Designing a minibinder against a Lactobacillales peroxiredoxin

How can a small helical protein grip a surface that mixes opposite charges with exposed backbone? This site on a peroxiredoxin from Lactobacillales presents glutamates and valines on its strands, arginines on a helix, and a loop whose peptide groups can form hydrogen bonds. Water already suits the polar groups, so a binder must compensate for any it displaces.

The target sequence is: MKLVLGENGVELVHPAGNWHLKQTIGYSPVEALVASVAACSIYVYKNILENSGIAFELVDATVNYERDADKKAQPVSEITINFEMKVAAADQKKASRALRLIAPNCPVIQTLDASVVVEETVSFVD

The starting binder is: SKSRAIRRFLGFMAREAARLARASGESLEAALREVAEESRIRSYVERNREDFRRELERVAGQFSEEERRAFRALLQ

Folding the sequences together gives this model.
């Protein structure tokens, strides 16, 4: 992977279009880290549900984060992810229990320092 | 601070245990044990066990009696 410093900040070079790693024109480095946790969680959750035979539709996933104001670098201290899902009522409890299987199977989450809270939740919609 | 980080983890673990217990039908204590078996959580709790015990008692009013009992059993 190649990164360059352009007029509008750092860019991650990609054949399909460069990623702007600057807030407003793209996402900041911290936001990209948080987005990578959410994206990995989506793929892991998708695989778990598929392997369990649970039919689902992901409407979206929303990610939020907090930074530790007590430290000079203000590292990420907490990441929260909510999956908005369409799942048949009979399968919703099983899908909720499956959330606990995300973190152990997510290499991005497992890379984070153990002090970082990663909380995964699901909301079911019609 | 480390105290604030520990309190965040206590709150998180309680919420996870409650969700798991509701979804599985397990007791809150069994659910909390299961939450704490995840390698990142287990490692953080083990490295900071005394800090967890202390912070639990400082913020005990934020937890139900059942939650406090479950945490005390976990942290022995």
């Amino acid at each position: 992977m190649k990164l360059v410093l352009g007029e509008n900040g750092v860019e991650l070079v990609h054949p399909a279009g460069n990623w702007h790693l600057k807030q407003t024109i793209g996402y900041s480095p911290v936001e990209a880290l948080v987005a990578s946790v959410a994206a990995c969680s989506i793929y892991v959750y998708k695989n778990i549900l598929e392997n369990s035979g649970i039919a689902f539709e992901l409407v979206d996933a929303t990610v939020n984060y907090e930074r530790d104001a007590d430290k000079k670098a203000q590292p990420v201290s907490e990441i929260t992810i909510n999956f908005e899902m369409k799942v048949a009522a009979a399968d919703q409890k099983k899908a909720s229990r499956a959330l606990r299987l995300i973190a152990p199977n997510c290499p991005v989450i497992q890379t984070l320092d153990a002090s970082v809270v990663v909380e995964e939740t699901v909301s079911f919609v019609d | 601070s480390k105290s604030r980080a520990i309190r965040r983890f206590l709150g998180f673990m309680a919420r996870e245990a409650a969700r798991l217990a509701r979804a599985s039908g397990e007791s809150l204590e069994a659910a909390l044990r299961e939450v704490a078996e995840e390698s990142r959580i287990r490692s953080y709790v083990e490295r900071n066990r005394e800090d967890f015990r202390r912070e639990l008692e400082r913020v005990a009013g934020q937890f139900s009696e059942e939650e406090r009992r479950a945490f005390r059993a976990l942290l022995q």

All structures and binding outcomes here are computational estimates, and none has been measured. Each variant is made from, and compared with, the best design so far, called the working design.

What does F9Y+E16R, in the binder's first helix, do? Prediction: the modelled interaction gets stronger, and this becomes the working design. Tyr9 keeps the phenylalanine's contacts with target Ser115 and Val117 and adds a hydrogen bond to the backbone of target Ala114. Binder Glu16 sat near the like-charged target Glu119, whereas Arg16 forms a salt bridge with target Glu120. Binder Arg47 also pairs with target Asp113. Either edit could account for the gain.

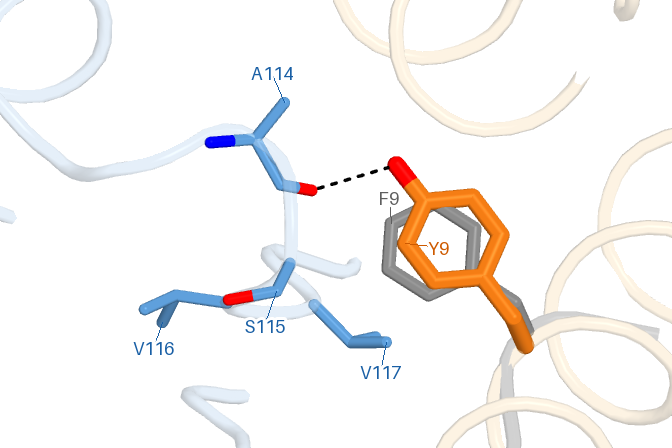
F9Y beside target Ala114, Ser115 and Val117, with the old side chain gray, the new one orange and target residues blue. In every panel, a dashed line is a polar contact in that particular model; the text counts only contacts that most of the models share.

How does A23T+E38I fare? Prediction: a large loss, and the working design stays. Binder Ala23, in the first helix, hydrogen-bonded through its backbone to target Arg97, while the binder's loop residue Glu38 grazed target Arg100. The variant cannot be placed reliably. Branching close to the backbone may suit these positions poorly, but the contacts do not settle it.

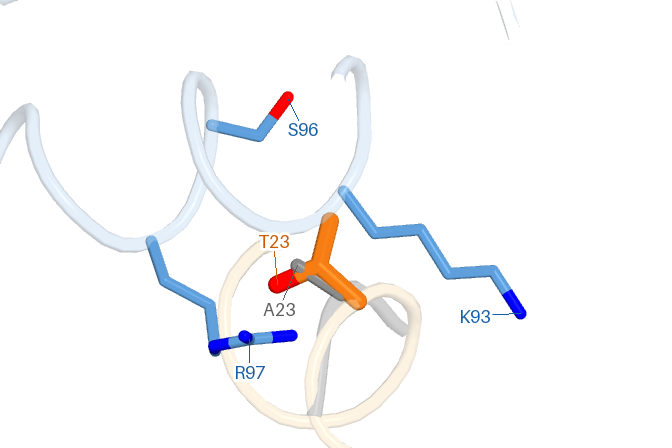
A23T laid onto the earlier design's pose, near target Lys93, Ser96 and Arg97.

What about S43A+E66V, in the third and fourth helices? Prediction: the pair is advantageous and is carried forward. Neither original residue had a lasting target contact. Now Ala43 brushes target Ala114, Val66 still has no steady partner, and binder Glu38 gains a salt bridge with target Arg100 as binder Arg16 stops resting against it. Alanine may stabilize its helix, though the edited residues' contacts explain little.

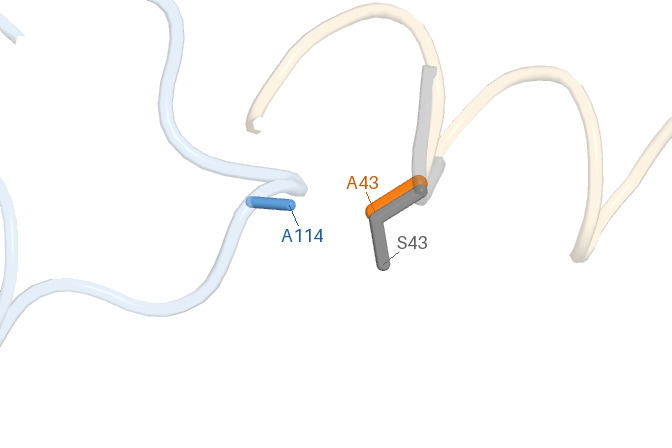
S43A beside target Ala114.

What follows from Y9F+R19A, both in the first helix? Prediction: the edits are tolerated, with no clear change, and are not kept. Phe9 loses the hydrogen bond but still lies against target Ser115 and Val117. Ala19 gives up the arginine's salt bridge to target Glu119 and its contact with target Thr121, while binder Phe12 picks up target Val118. Neither the hydroxyl nor this arginine seems essential.

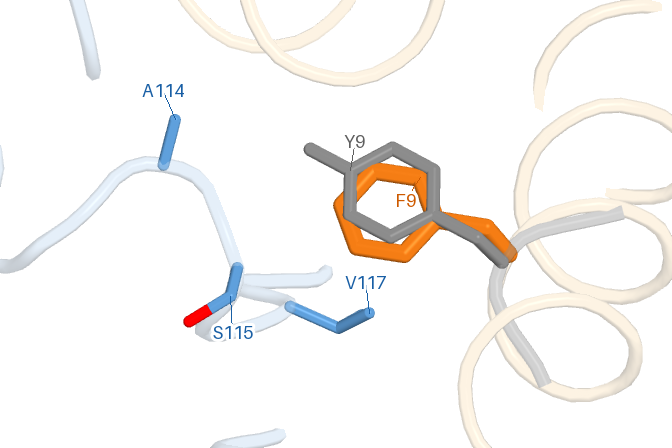
Y9F with target Ala114, Ser115 and Val117.

And if the same helix carries R8V+Y9A? Prediction: binding weakens greatly, and the variant is dropped. Binder Arg8 and Tyr9 both lay against target Val117, and no trustworthy arrangement emerges without them. The smaller side chains probably leave this nonpolar patch uncovered, although their effects cannot be separated.

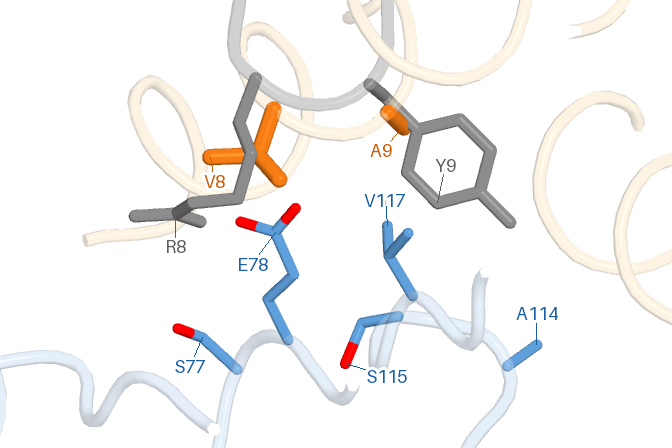
R8V+Y9A with target Glu78, Ala114, Ser115 and Val117.

Where does E38Y+R40G lead? Prediction: it is severely damaging and is set aside. From the third helix, binder Arg40 hydrogen-bonded to the backbone of target Ile109, Leu112, Asp113 and Val116. Glycine has no side chain to do this, and tyrosine lacks the charge with which binder Glu38 engaged target Arg100. Either loss could matter, but the variant's placement is too uncertain to tell.

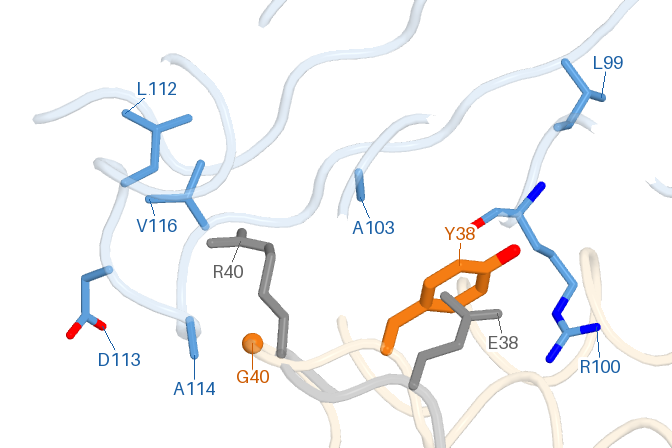
E38Y+R40G overlaid on the earlier design's pose, with target Arg100, Leu112, Asp113 and Val116.

How does the design respond to R15K+Y44I? Prediction: it binds far worse, so neither edit stays. Binder Arg15, in the first helix, bridged target Glu78 and Glu119, whereas lysine hardly reaches the latter. In the third helix, Ile44 still meets target Ala114 and Ser115, as tyrosine did. This suggests that arginine's broad, forked tip matters beyond its charge, though losing the aromatic ring may also contribute.

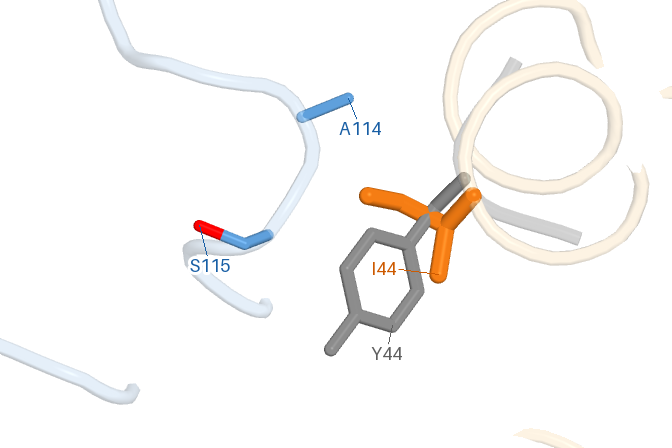
Y44I against target Ala114 and Ser115.

What happens with R8N+R15H? Prediction: the modelled interaction gets weaker, and the working design stands. Asn8 keeps the contact with target Val117. His15 hydrogen-bonds to target Glu119 but loses the arginine's salt bridges, and binder Arg19 loses its own bridge too. Histidine, shorter and mostly neutral, is plausibly a poorer match for this acidic patch.

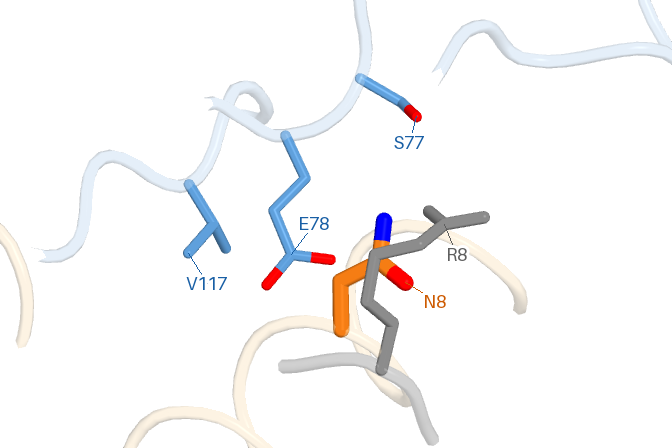
R8N near target Ser77, Glu78 and Val117.

What should we expect of Y9T+F12Y? Prediction: a large loss, so the pair is discarded. Binder Phe12, about a helical turn from Tyr9, rested on target Val117 and Glu119. With no dependable model of the new complex, we can only infer that threonine covers too little surface, or that the added hydroxyl at position 12 fits poorly.

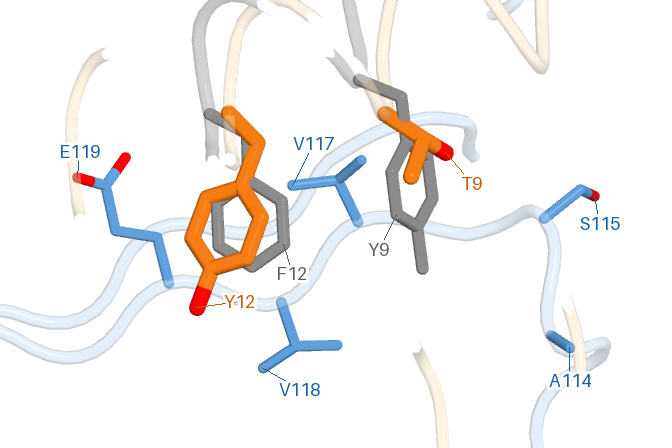
Y9T+F12Y with target Ala114, Ser115, Val117, Val118 and Glu119.

What is the effect of Y9F+R16E? Prediction: binding weakens, and the working design is unchanged. Phe9 again keeps its packing but loses the hydrogen bond to target Ala114. Glu16 exchanges the salt bridge with target Glu120 for a like charge near target Glu119, and binder Glu38 lets go of target Arg100. Since Phe9 is tolerated alongside R19A, repulsion at position 16 is the likelier cause.

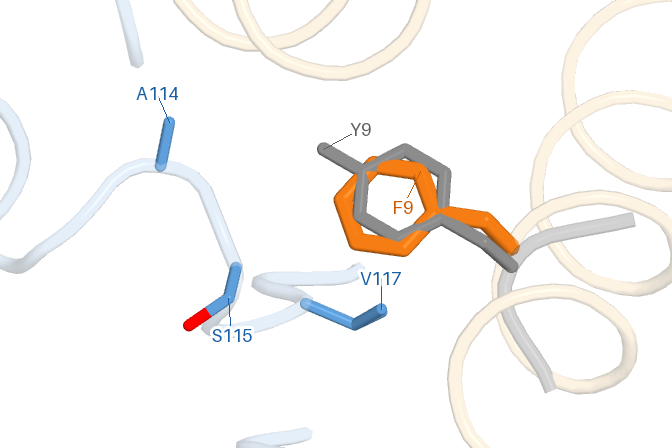
Y9F beside target Ala114, Ser115 and Val117.

How does E34D+E38W turn out? Prediction: binding is much weaker, and the edits are left behind. Binder Glu34, in the second helix, and Glu38 both formed salt bridges with target Arg100. Aspartate keeps the charge with less reach, while tryptophan trades it for bulk. That may undo the pairing, although the new contacts cannot be established.

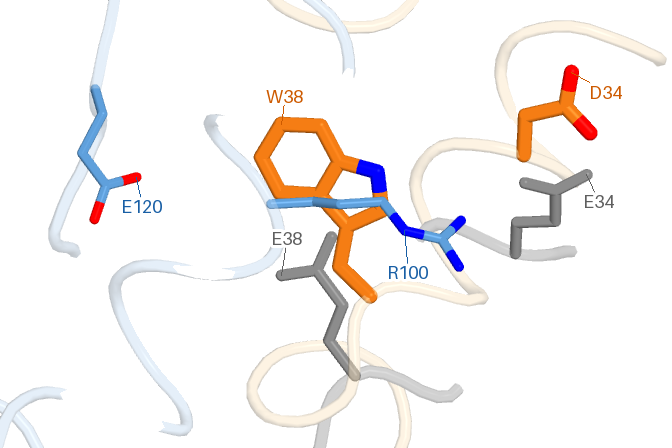
E34D+E38W with target Arg100 and Glu120.

What comes of Y9L+R40F? Prediction: the pair is highly damaging and is not adopted. No convincing bound arrangement is found. Leucine removes the ring that lay on target Ser115 and Val117, and phenylalanine's side chain cannot donate arginine's hydrogen bonds to the target backbone. Nonpolar bulk is probably no substitute for those bonds.

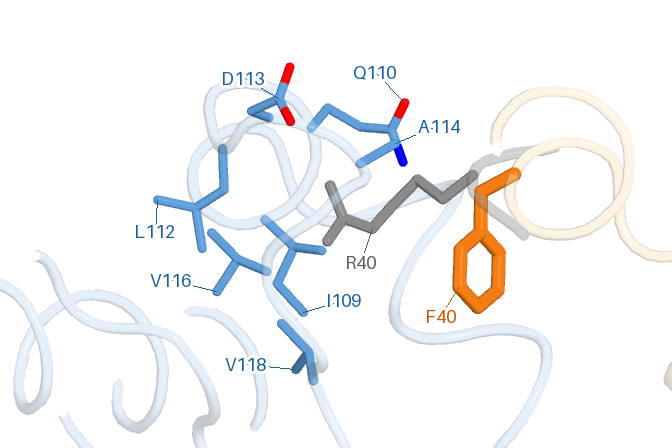
R40F laid onto the earlier design's pose, among target Ile109, Leu112, Asp113 and Val116.

How about R16Q+R22E, in the first helix? Prediction: binding is about the same, and the working design is retained. Gln16 loses the salt bridge to target Glu120 and only skims it and its neighbour Glu119. Binder position 22 just grazes target Lys93 with either charge. A positive charge seems dispensable at both positions.

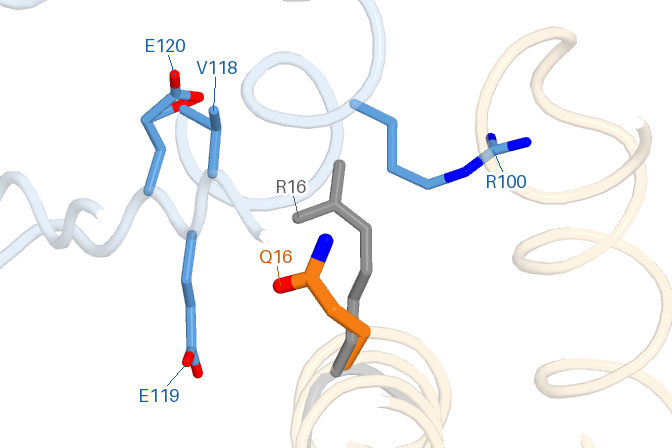
R16Q near target Arg100, Glu119 and Glu120.

What does R22E+R40V do? Prediction: the modelled interaction gets far weaker, and the variant is rejected. Glu22 has no lasting contact with the target. Val40 only brushes target Ala103, losing the arginine's hydrogen bonds to the target backbone and its packing against target Ile109. Because R22E is tolerated in the previous variant, the loss most likely comes from removing binder Arg40.

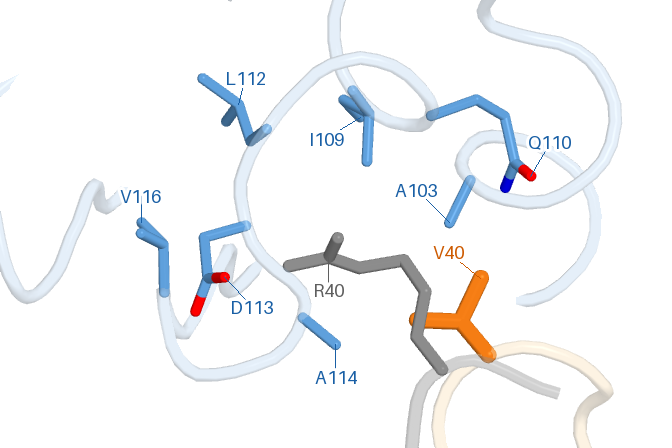
R40V with target Ala103, Ile109, Leu112, Asp113 and Val116.

Where does R19N+A30E take the design? Prediction: it binds better, and both edits join the working design. In the first helix, Asn19 gives up the salt bridge to target Glu119 and keeps only a light touch on target Thr121. Position 30, in the second helix, has no steady target contact before or after. Binder Phe12 gains target Val118, but it also does so with Y9F+R19A, so the contacts do not clearly explain the gain.

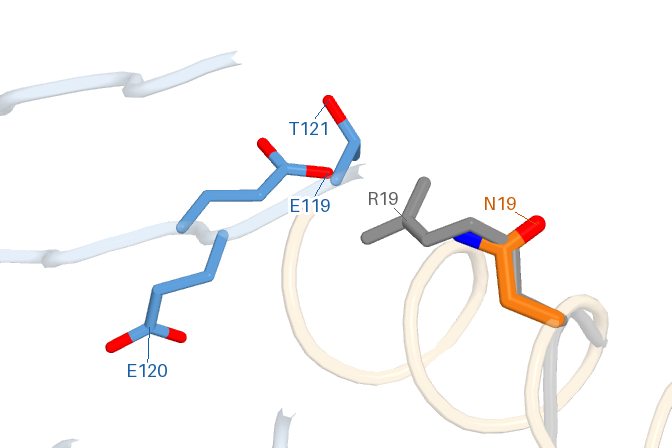
R19N near target Glu119, Glu120 and Thr121.

What happens with R15L+R47M? Prediction: a large loss, and the working design stays. Binder Arg15 paired with target Glu78 and Glu119, and binder Arg47, in the third helix, with target Asp113. The variant cannot be positioned with confidence, but neither nonpolar replacement can form a salt bridge, which probably leaves these acidic groups short of partners.

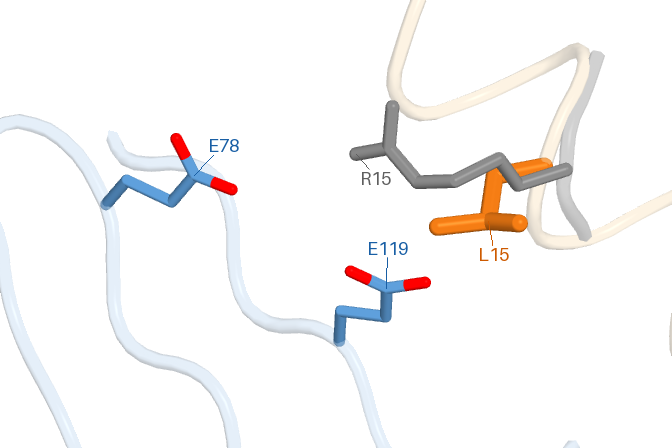
R15L beside target Glu78 and Glu119.

The best design overall carries F9Y+E16R+R19N+A30E+S43A+E66V. It is predicted to bind far better than the starting binder, with a confidently modelled interface.

Its sequence is: SKSRAIRRYLGFMARRAANLARASGESLEEALREVAEESRIRAYVERNREDFRRELERVAGQFSEVERRAFRALLQ

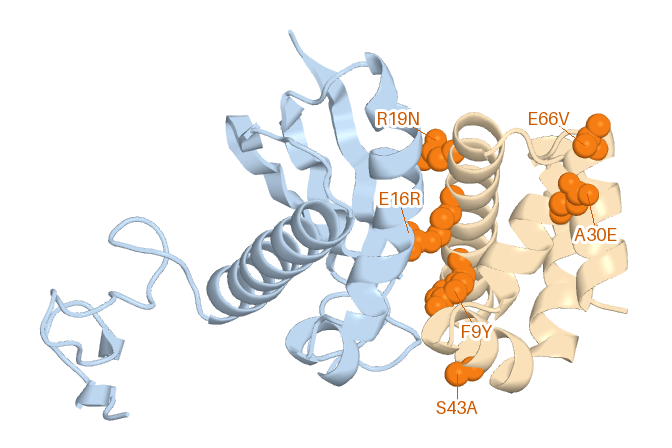
The whole final complex, with the target pale blue, the binder pale orange and the side chains that differ from the start as orange spheres.

What, then, does this target want from a binder? The predictions favor arginine at binder position 40, donating hydrogen bonds to the backbone of target Ile109, Leu112, Asp113 and Val116, and another at position 15, spanning target Glu78 and Glu119. They favor tyrosine or phenylalanine at position 9 and phenylalanine at 12 over target Val117, with binder Tyr44 against target Ala114 and Ser115. Around this core they favor complementary charges: binder Glu34 and Glu38 facing target Arg100, and binder Arg47 facing target Asp113. Position 16 accepts arginine or glutamine, and position 19 needs no salt bridge.

The predictions disfavor glutamate at position 16, nonaromatic residues at 9, bulky uncharged residues at 38, and every replacement tried at 15 or 40, even lysine at 15. Since the edits all come in pairs, this advice is firmest where several variants agree, as at positions 9, 15, 38 and 40.